The target is a RelE/ParE family toxin from a type II toxin-antitoxin system in Labrys, possibly just one domain of the protein.

The site is mostly helical, with a loop at the N-terminus, and mixes hydrophobic side chains with charges of both signs. Every structure and outcome below comes from computation, with no experiment behind it.

Target sequence: MRYSKLAKEDLLKIWRDISAHDEVAADRILDLIRDRCDLLRDQPRLGAQRPEIGEGARVLIVEKWLAFYREIAGGVQIVRVVDGRRDLKQIEWSH

Starting design, an 82-residue minibinder: NNPNASPAEIKKALVKKAKEVLKLNGFDPKDYGFALLYIEDGYYHLFAIKDPKYIEIKFLKKDPDKIVEVKDPDGKELKFKN

The binder's first strand lies across the site. Its Leu37 sits among the target's Leu11, Leu12, Trp15 and Leu30, and its Glu40 and Asp41 meet the target's N-terminal end. Each mutant is built on, and compared with, the incumbent, meaning the best design so far. Substitutions are always in the binder.

## Mutant 1

Gly33→Tyr leaves predicted affinity about the same. Gly33, in the first strand, only grazes the target's Trp15, whereas tyrosine rests against it and hydrogen-bonds to the target's Glu23. Meanwhile the binder's Leu37 and Ile49 lose contact with the target's Leu11 and Leu12, respectively, so gains and losses may cancel. The starting design stays.

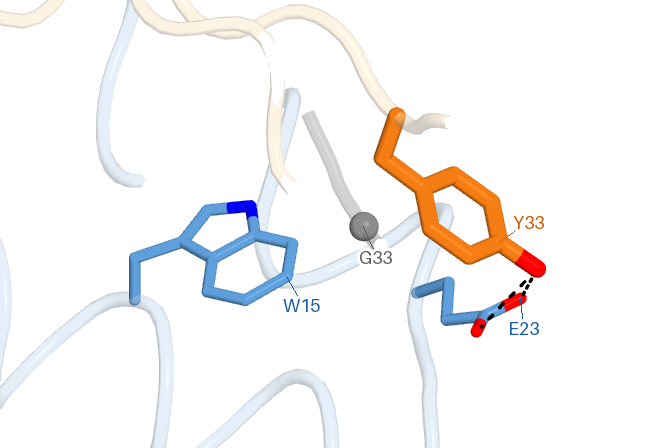
Gly33→Tyr beside the target's Trp15 and Glu23, with the old side chain in gray, the new one in orange and target residues in blue. Here and below, any dashes link polar atoms that lie close in one sampled model; the text goes by what most predictions agree on, which may be fewer bonds.

## Mutant 2

Glu40→Asp + Asp41→Pro is expected to be a weaker binder. Glu40, in the first strand, lies against the target's Arg2, hydrogen-bonds to its Tyr3 backbone and forms a salt bridge with its Lys8. Aspartate keeps the charge but makes none of these contacts, probably because it is shorter. In the adjoining loop, proline gives up Asp41's salt bridge to the target's Arg2. Either loss could be responsible.

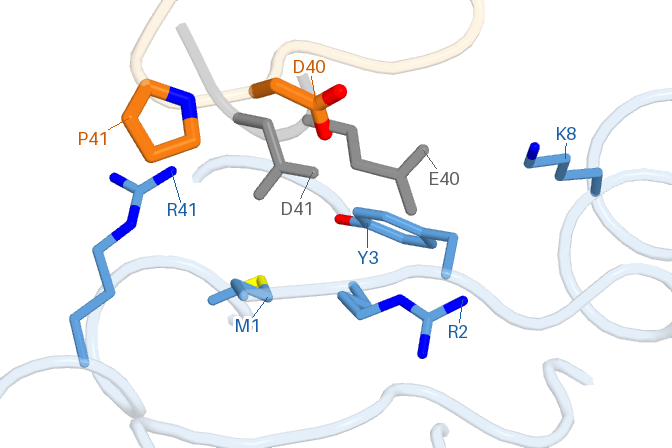
Glu40→Asp + Asp41→Pro with the target's Met1, Arg2, Tyr3, Lys8 and Arg41.

## Mutant 3

With Lys11→Leu + Glu40→Asp, predicted affinity is lower. Leucine in the first helix cannot replace Lys11's salt bridge to the target's Asp27, and Asp40 again misses the target's Arg2, Tyr3 and Lys8. Both mutants containing Asp40 fall behind, which suggests that reach matters here, though neither isolates it.

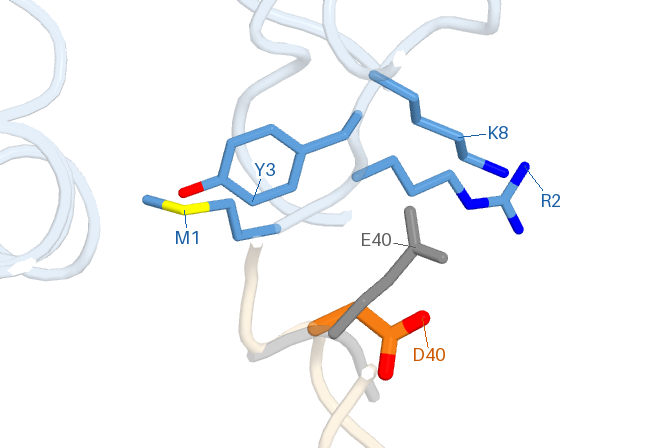
Glu40→Asp with the target's Met1, Arg2, Tyr3 and Lys8.

## Mutant 4

Leu37→Phe + Ile49→Pro lowers predicted affinity. Phe37 keeps the target's Leu11, Leu12 and Leu30 but loses its Trp15. In the second strand, position 49 trades the target's Leu12 for Arg16 while still touching Trp15. The binder's Tyr38 also leaves its usual partners for the target's Arg34. A larger ring might crowd the patch, and proline, lacking a backbone NH, generally suits strands poorly.

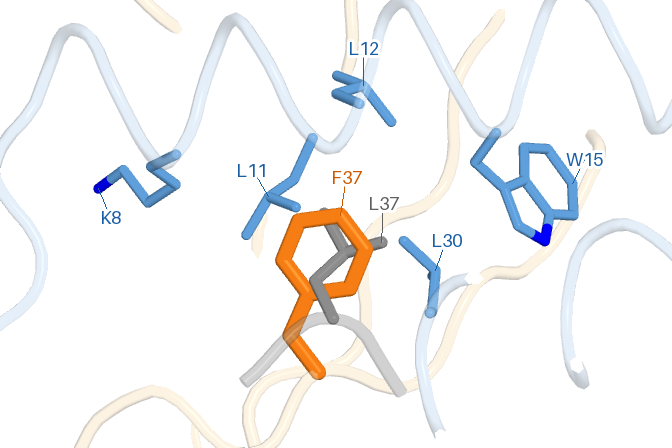
Leu37→Phe among the target's Lys8, Leu11, Leu12, Trp15 and Leu30.

## Mutant 5

Val15→Ala raises predicted affinity and becomes the incumbent. Neither side chain makes steady contact with the target, but others in the same helix gain some. Pro7 now meets the target's Asp31, and Lys11 settles against the target's Asp27 and adds a salt bridge to its Glu23. The effect looks indirect: alanine is small and favors helices, and may let this one sit better.

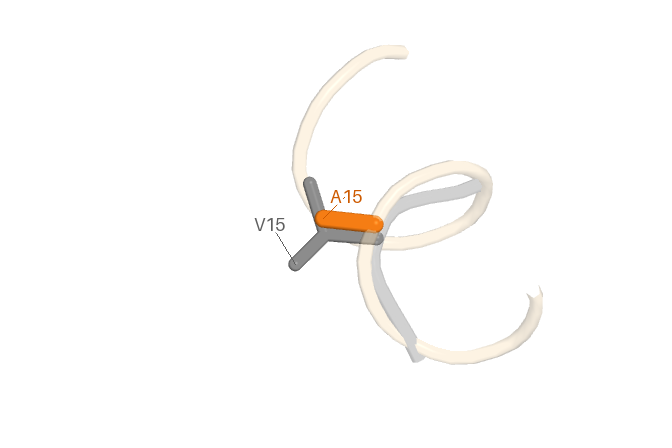
Val15→Ala, with no target residue close enough to be drawn.

## Mutant 6

Predicted affinity is lower for Tyr38→Phe. This first-strand position touches the target's Tyr3, Lys8 and Leu11 with or without the hydroxyl, so its own contacts do not explain the drop. Nearby, the binder's Leu36 loses its packing with the target's Arg34, and Asp41 its packing with the target's Arg2, which may reflect a small shift of the strand.

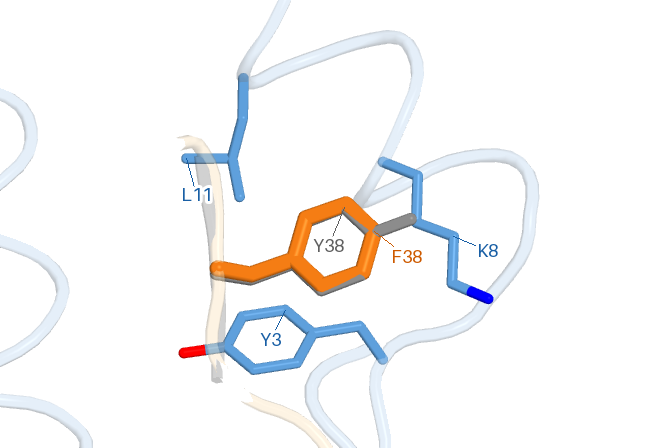
Tyr38→Phe against the target's Tyr3, Lys8 and Leu11.

## Mutant 7

Asp41→Glu + Lys53→Arg gives a design expected to bind more weakly. Glu41 keeps the salt bridge to the target's Arg2 but no longer nestles against it. In the third strand, Lys53 has no steady partner, while arginine brushes the target's Arg16, a like charge. Looser packing or repulsion could each account for the result.

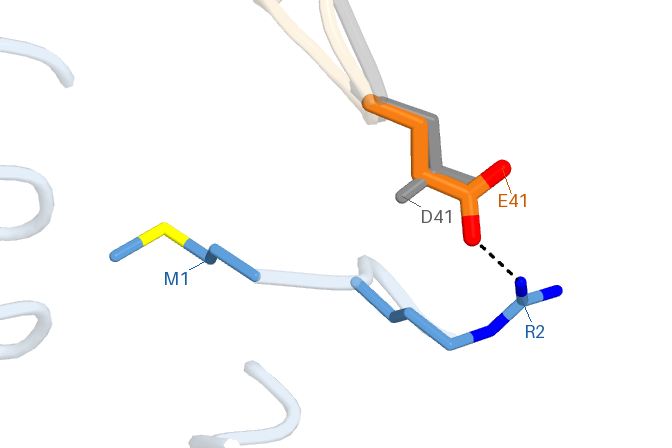
Asp41→Glu near the target's Met1 and Arg2.

## Mutant 8

For Pro7→Ala + Glu40→Leu, predicted affinity falls. Ala7 makes only glancing contact with the target's Asp31, where proline sits snugly. Leu40 touches the target's Met1 and Tyr3, but its side chain can form neither glutamate's hydrogen bond to the Tyr3 backbone nor its salt bridge to Lys8. This corner of the target plausibly prefers a polar partner, although the helix substitution may contribute too.

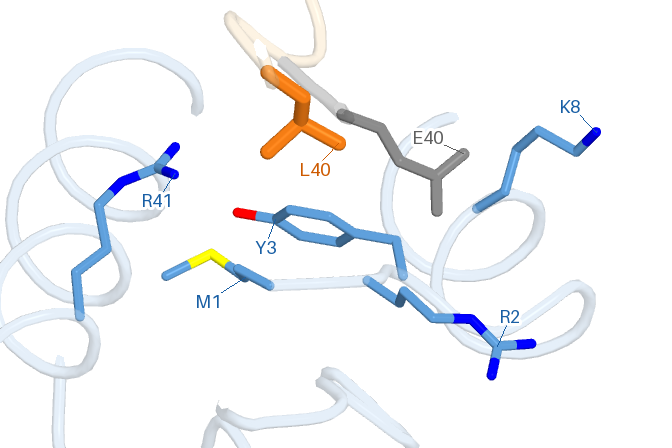
Glu40→Leu with the target's Met1, Arg2, Tyr3, Lys8 and Arg41.

## Mutant 9

Lys11→Arg + Ile49→Ala is expected to be a weaker binder. Arginine holds the salt bridge to the target's Asp27 but drops the one to its Glu23. Alanine removes most of the hydrophobic surface that Ile49 lays over the target's Leu12 and Trp15. The binder's Phe47 picks up the target's Lys8 and Leu12, apparently without making up the difference.

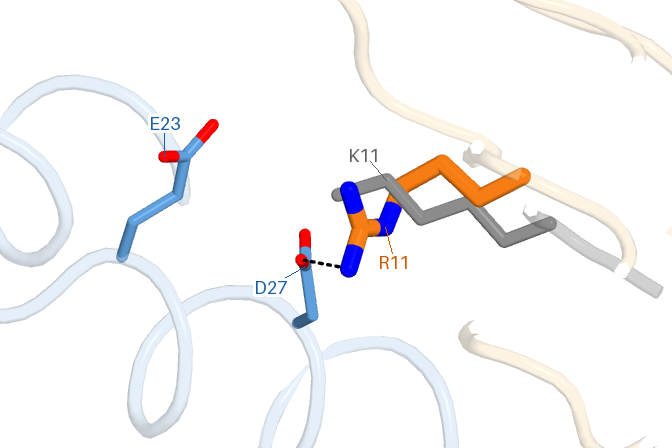
Lys11→Arg facing the target's Glu23 and Asp27.

## Mutant 10

With Tyr38→Glu + His45→Tyr, predicted affinity is higher, and both substitutions are carried forward alongside Ala15. Position 38 leaves the target's Tyr3, Lys8 and Leu11 to form a salt bridge with its Arg34. The binder's Ile39 takes over the packing with Tyr3 and Lys8 and pairs backbone to backbone with Tyr3, while Leu36 lets go of Arg34.

The first strand thus appears to sit differently. Position 45, in the second strand, has no steady target contact before or after, but an indirect effect is possible, so the credit belongs to the pair.

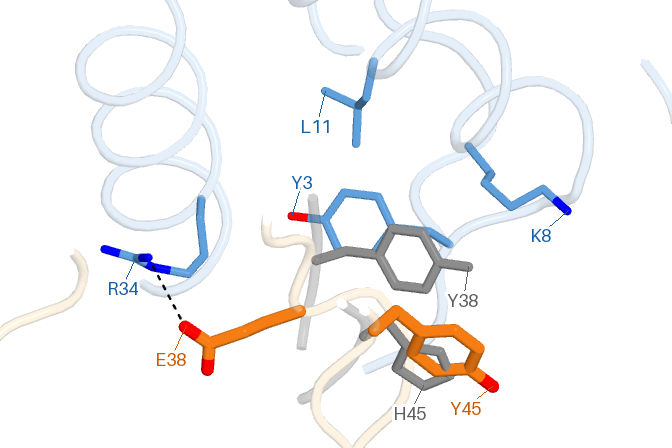
Tyr38→Glu + His45→Tyr with the target's Tyr3, Lys8, Leu11 and Arg34.

## Mutant 11

Gly33→Val + Leu37→Trp makes predicted affinity far lower. Val33 gains contact with the target's Trp15. Trp37 spreads over the target's Tyr3, Lys8, Leu11 and Leu30 but loses its Leu12, and the binder's Ile39 and Asp41 lose hydrogen bonds to the target's N-terminal backbone. The bulky indole may be pushing the strand out of place, though valine's share is unknown.

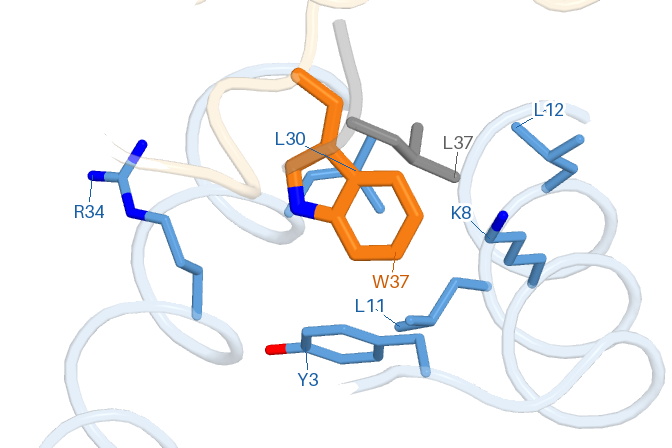
Leu37→Trp among the target's Tyr3, Lys8, Leu11, Leu12, Leu30 and Arg34.

## Mutant 12

Leu37→Ile is expected to weaken binding. Isoleucine keeps the target's Leu11 and Leu12 and even adds its Leu30, so the contacts offer no explanation. Branching closer to the backbone may fit less well in these particular surroundings.

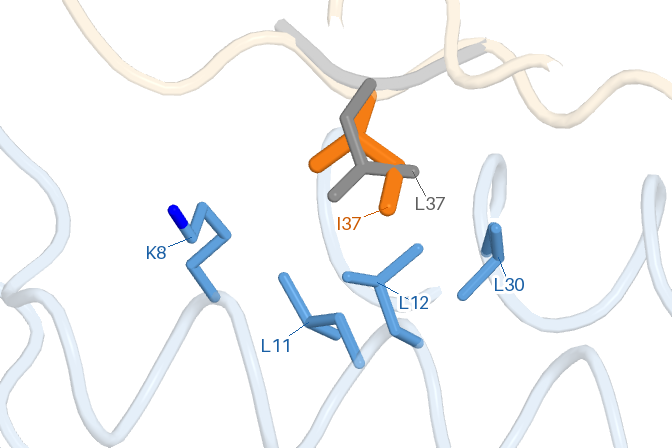
Leu37→Ile with the target's Lys8, Leu11, Leu12 and Leu30.

## Mutant 13

Leu37→Ile + Glu38→Ala is expected to be a stronger binder and takes over as the incumbent. Ile37 touches the target's Lys8 as well as its Leu11 and Leu12. Ala38 gives up the salt bridge to the target's Arg34 and tucks against its Tyr3 and Lys8. Ile39 leaves those residues for Arg34, with which the binder's Leu36 regains packing and a backbone hydrogen bond.

Since Ile37 alone lowers predicted affinity, Ala38 is what makes the difference between these two mutants, perhaps by letting the strand lie closer. Alanine is not tested with Leu37, so whether isoleucine helps remains open.

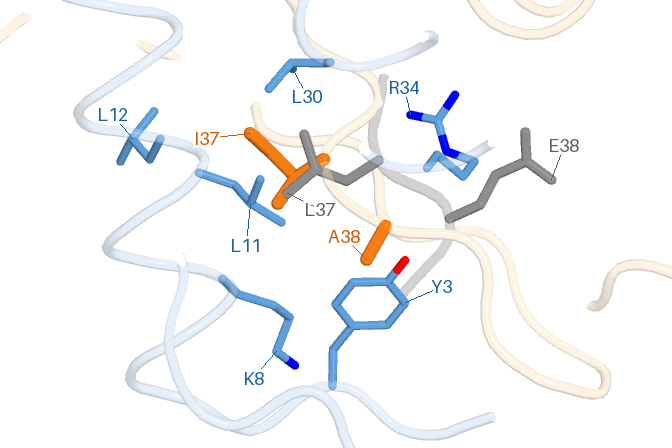
Leu37→Ile + Glu38→Ala with the target's Tyr3, Lys8, Leu11, Leu12, Leu30 and Arg34.

## Mutant 14

Pro7→Asn makes little difference to predicted affinity, so proline stays. Packing against the target's Asp31 becomes a hydrogen bond to the same residue, while the binder's Leu36 loses its packing with the target's Arg34. Either kind of contact with Asp31 seems acceptable.

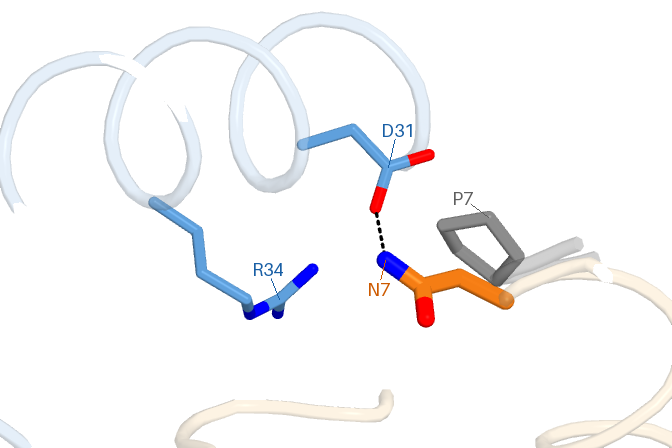
Pro7→Asn near the target's Asp31 and Arg34.

## Mutant 15

With Ala35→Trp, predicted affinity is far lower. Ala35, in the first strand, sits against the target's Trp15. The mutant cannot be placed on the target with confidence, so no new contacts can be trusted. The likeliest reading is that a space suited to a methyl group cannot take an indole.

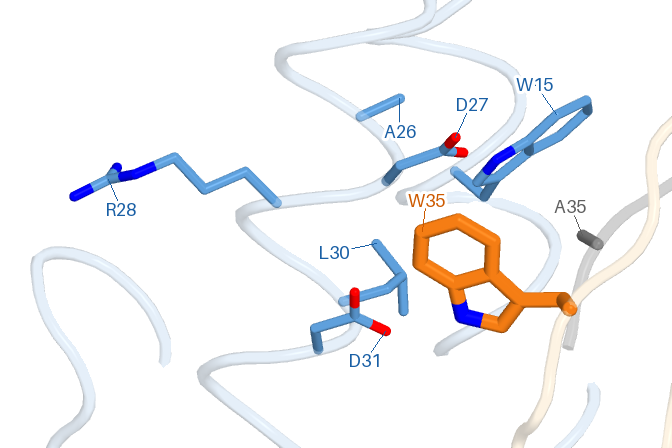
Ala35→Trp with the target's Trp15, Ala26, Asp27, Arg28, Leu30 and Asp31.

## Mutant 16

Glu56→Ala leaves predicted affinity essentially level and is not kept. The third strand loses its salt bridge to the target's Lys8, but the binder's Glu40 forms salt bridges with both that lysine and the target's Arg2. One carboxylate appears able to cover for the other.

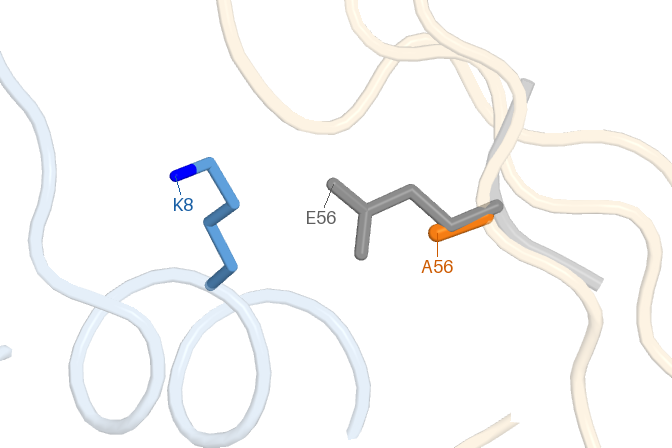
Glu56→Ala beside the target's Lys8.

## What this target wants

The best design overall is mutant 13, carrying Val15→Ala + Leu37→Ile + Tyr38→Ala + His45→Tyr. Its predicted affinity is far higher than the starting design's, and its interface is modelled with confidence.

Final sequence: NNPNASPAEIKKALAKKAKEVLKLNGFDPKDYGFALIAIEDGYYYLFAIKDPKYIEIKFLKKDPDKIVEVKDPDGKELKFKN

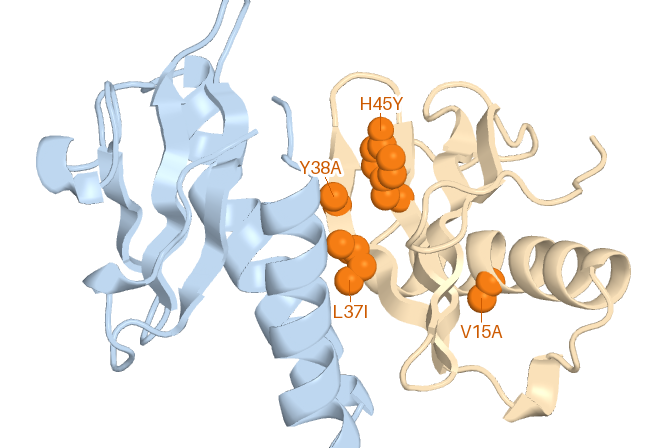
The final complex, with the target in pale blue, the binder in pale orange and side chains that differ from the start as orange spheres.

The predictions favor a compact hydrophobic center. The binder's Ala35, Ile37, Phe47 and Ile49 together cover the target's Leu11, Leu12 and Trp15. Position 35 should stay small and position 37 aliphatic, with isoleucine favored only in company with Ala38. The binder's Leu36 and Ile39 hold the target's Arg34, and Tyr45 now rests on its Lys8. Away from the interface, alanine is preferred to valine at binder position 15.

Around that center, the predictions favor complementary charges. The binder's Lys11 pairs with the target's Glu23 and Asp27, and Asp51 with its Arg16. Glu40 and Asp41 hydrogen-bond to the target's N-terminal backbone, with Asp41 also bridging to the target's Arg41. Binder positions 7, 33 and 56 tolerate at least some change.

The clearest thing to avoid is bulk at position 35. Aromatics at 37, a shorter or nonpolar residue at 40, alanine or proline at 49, and replacements for Lys11 or Asp41 also accompany lower predicted affinity, though only in paired substitutions. Finally, judge neighboring strand positions together, because a substitution that lowers predicted affinity alone can still belong to a better pair.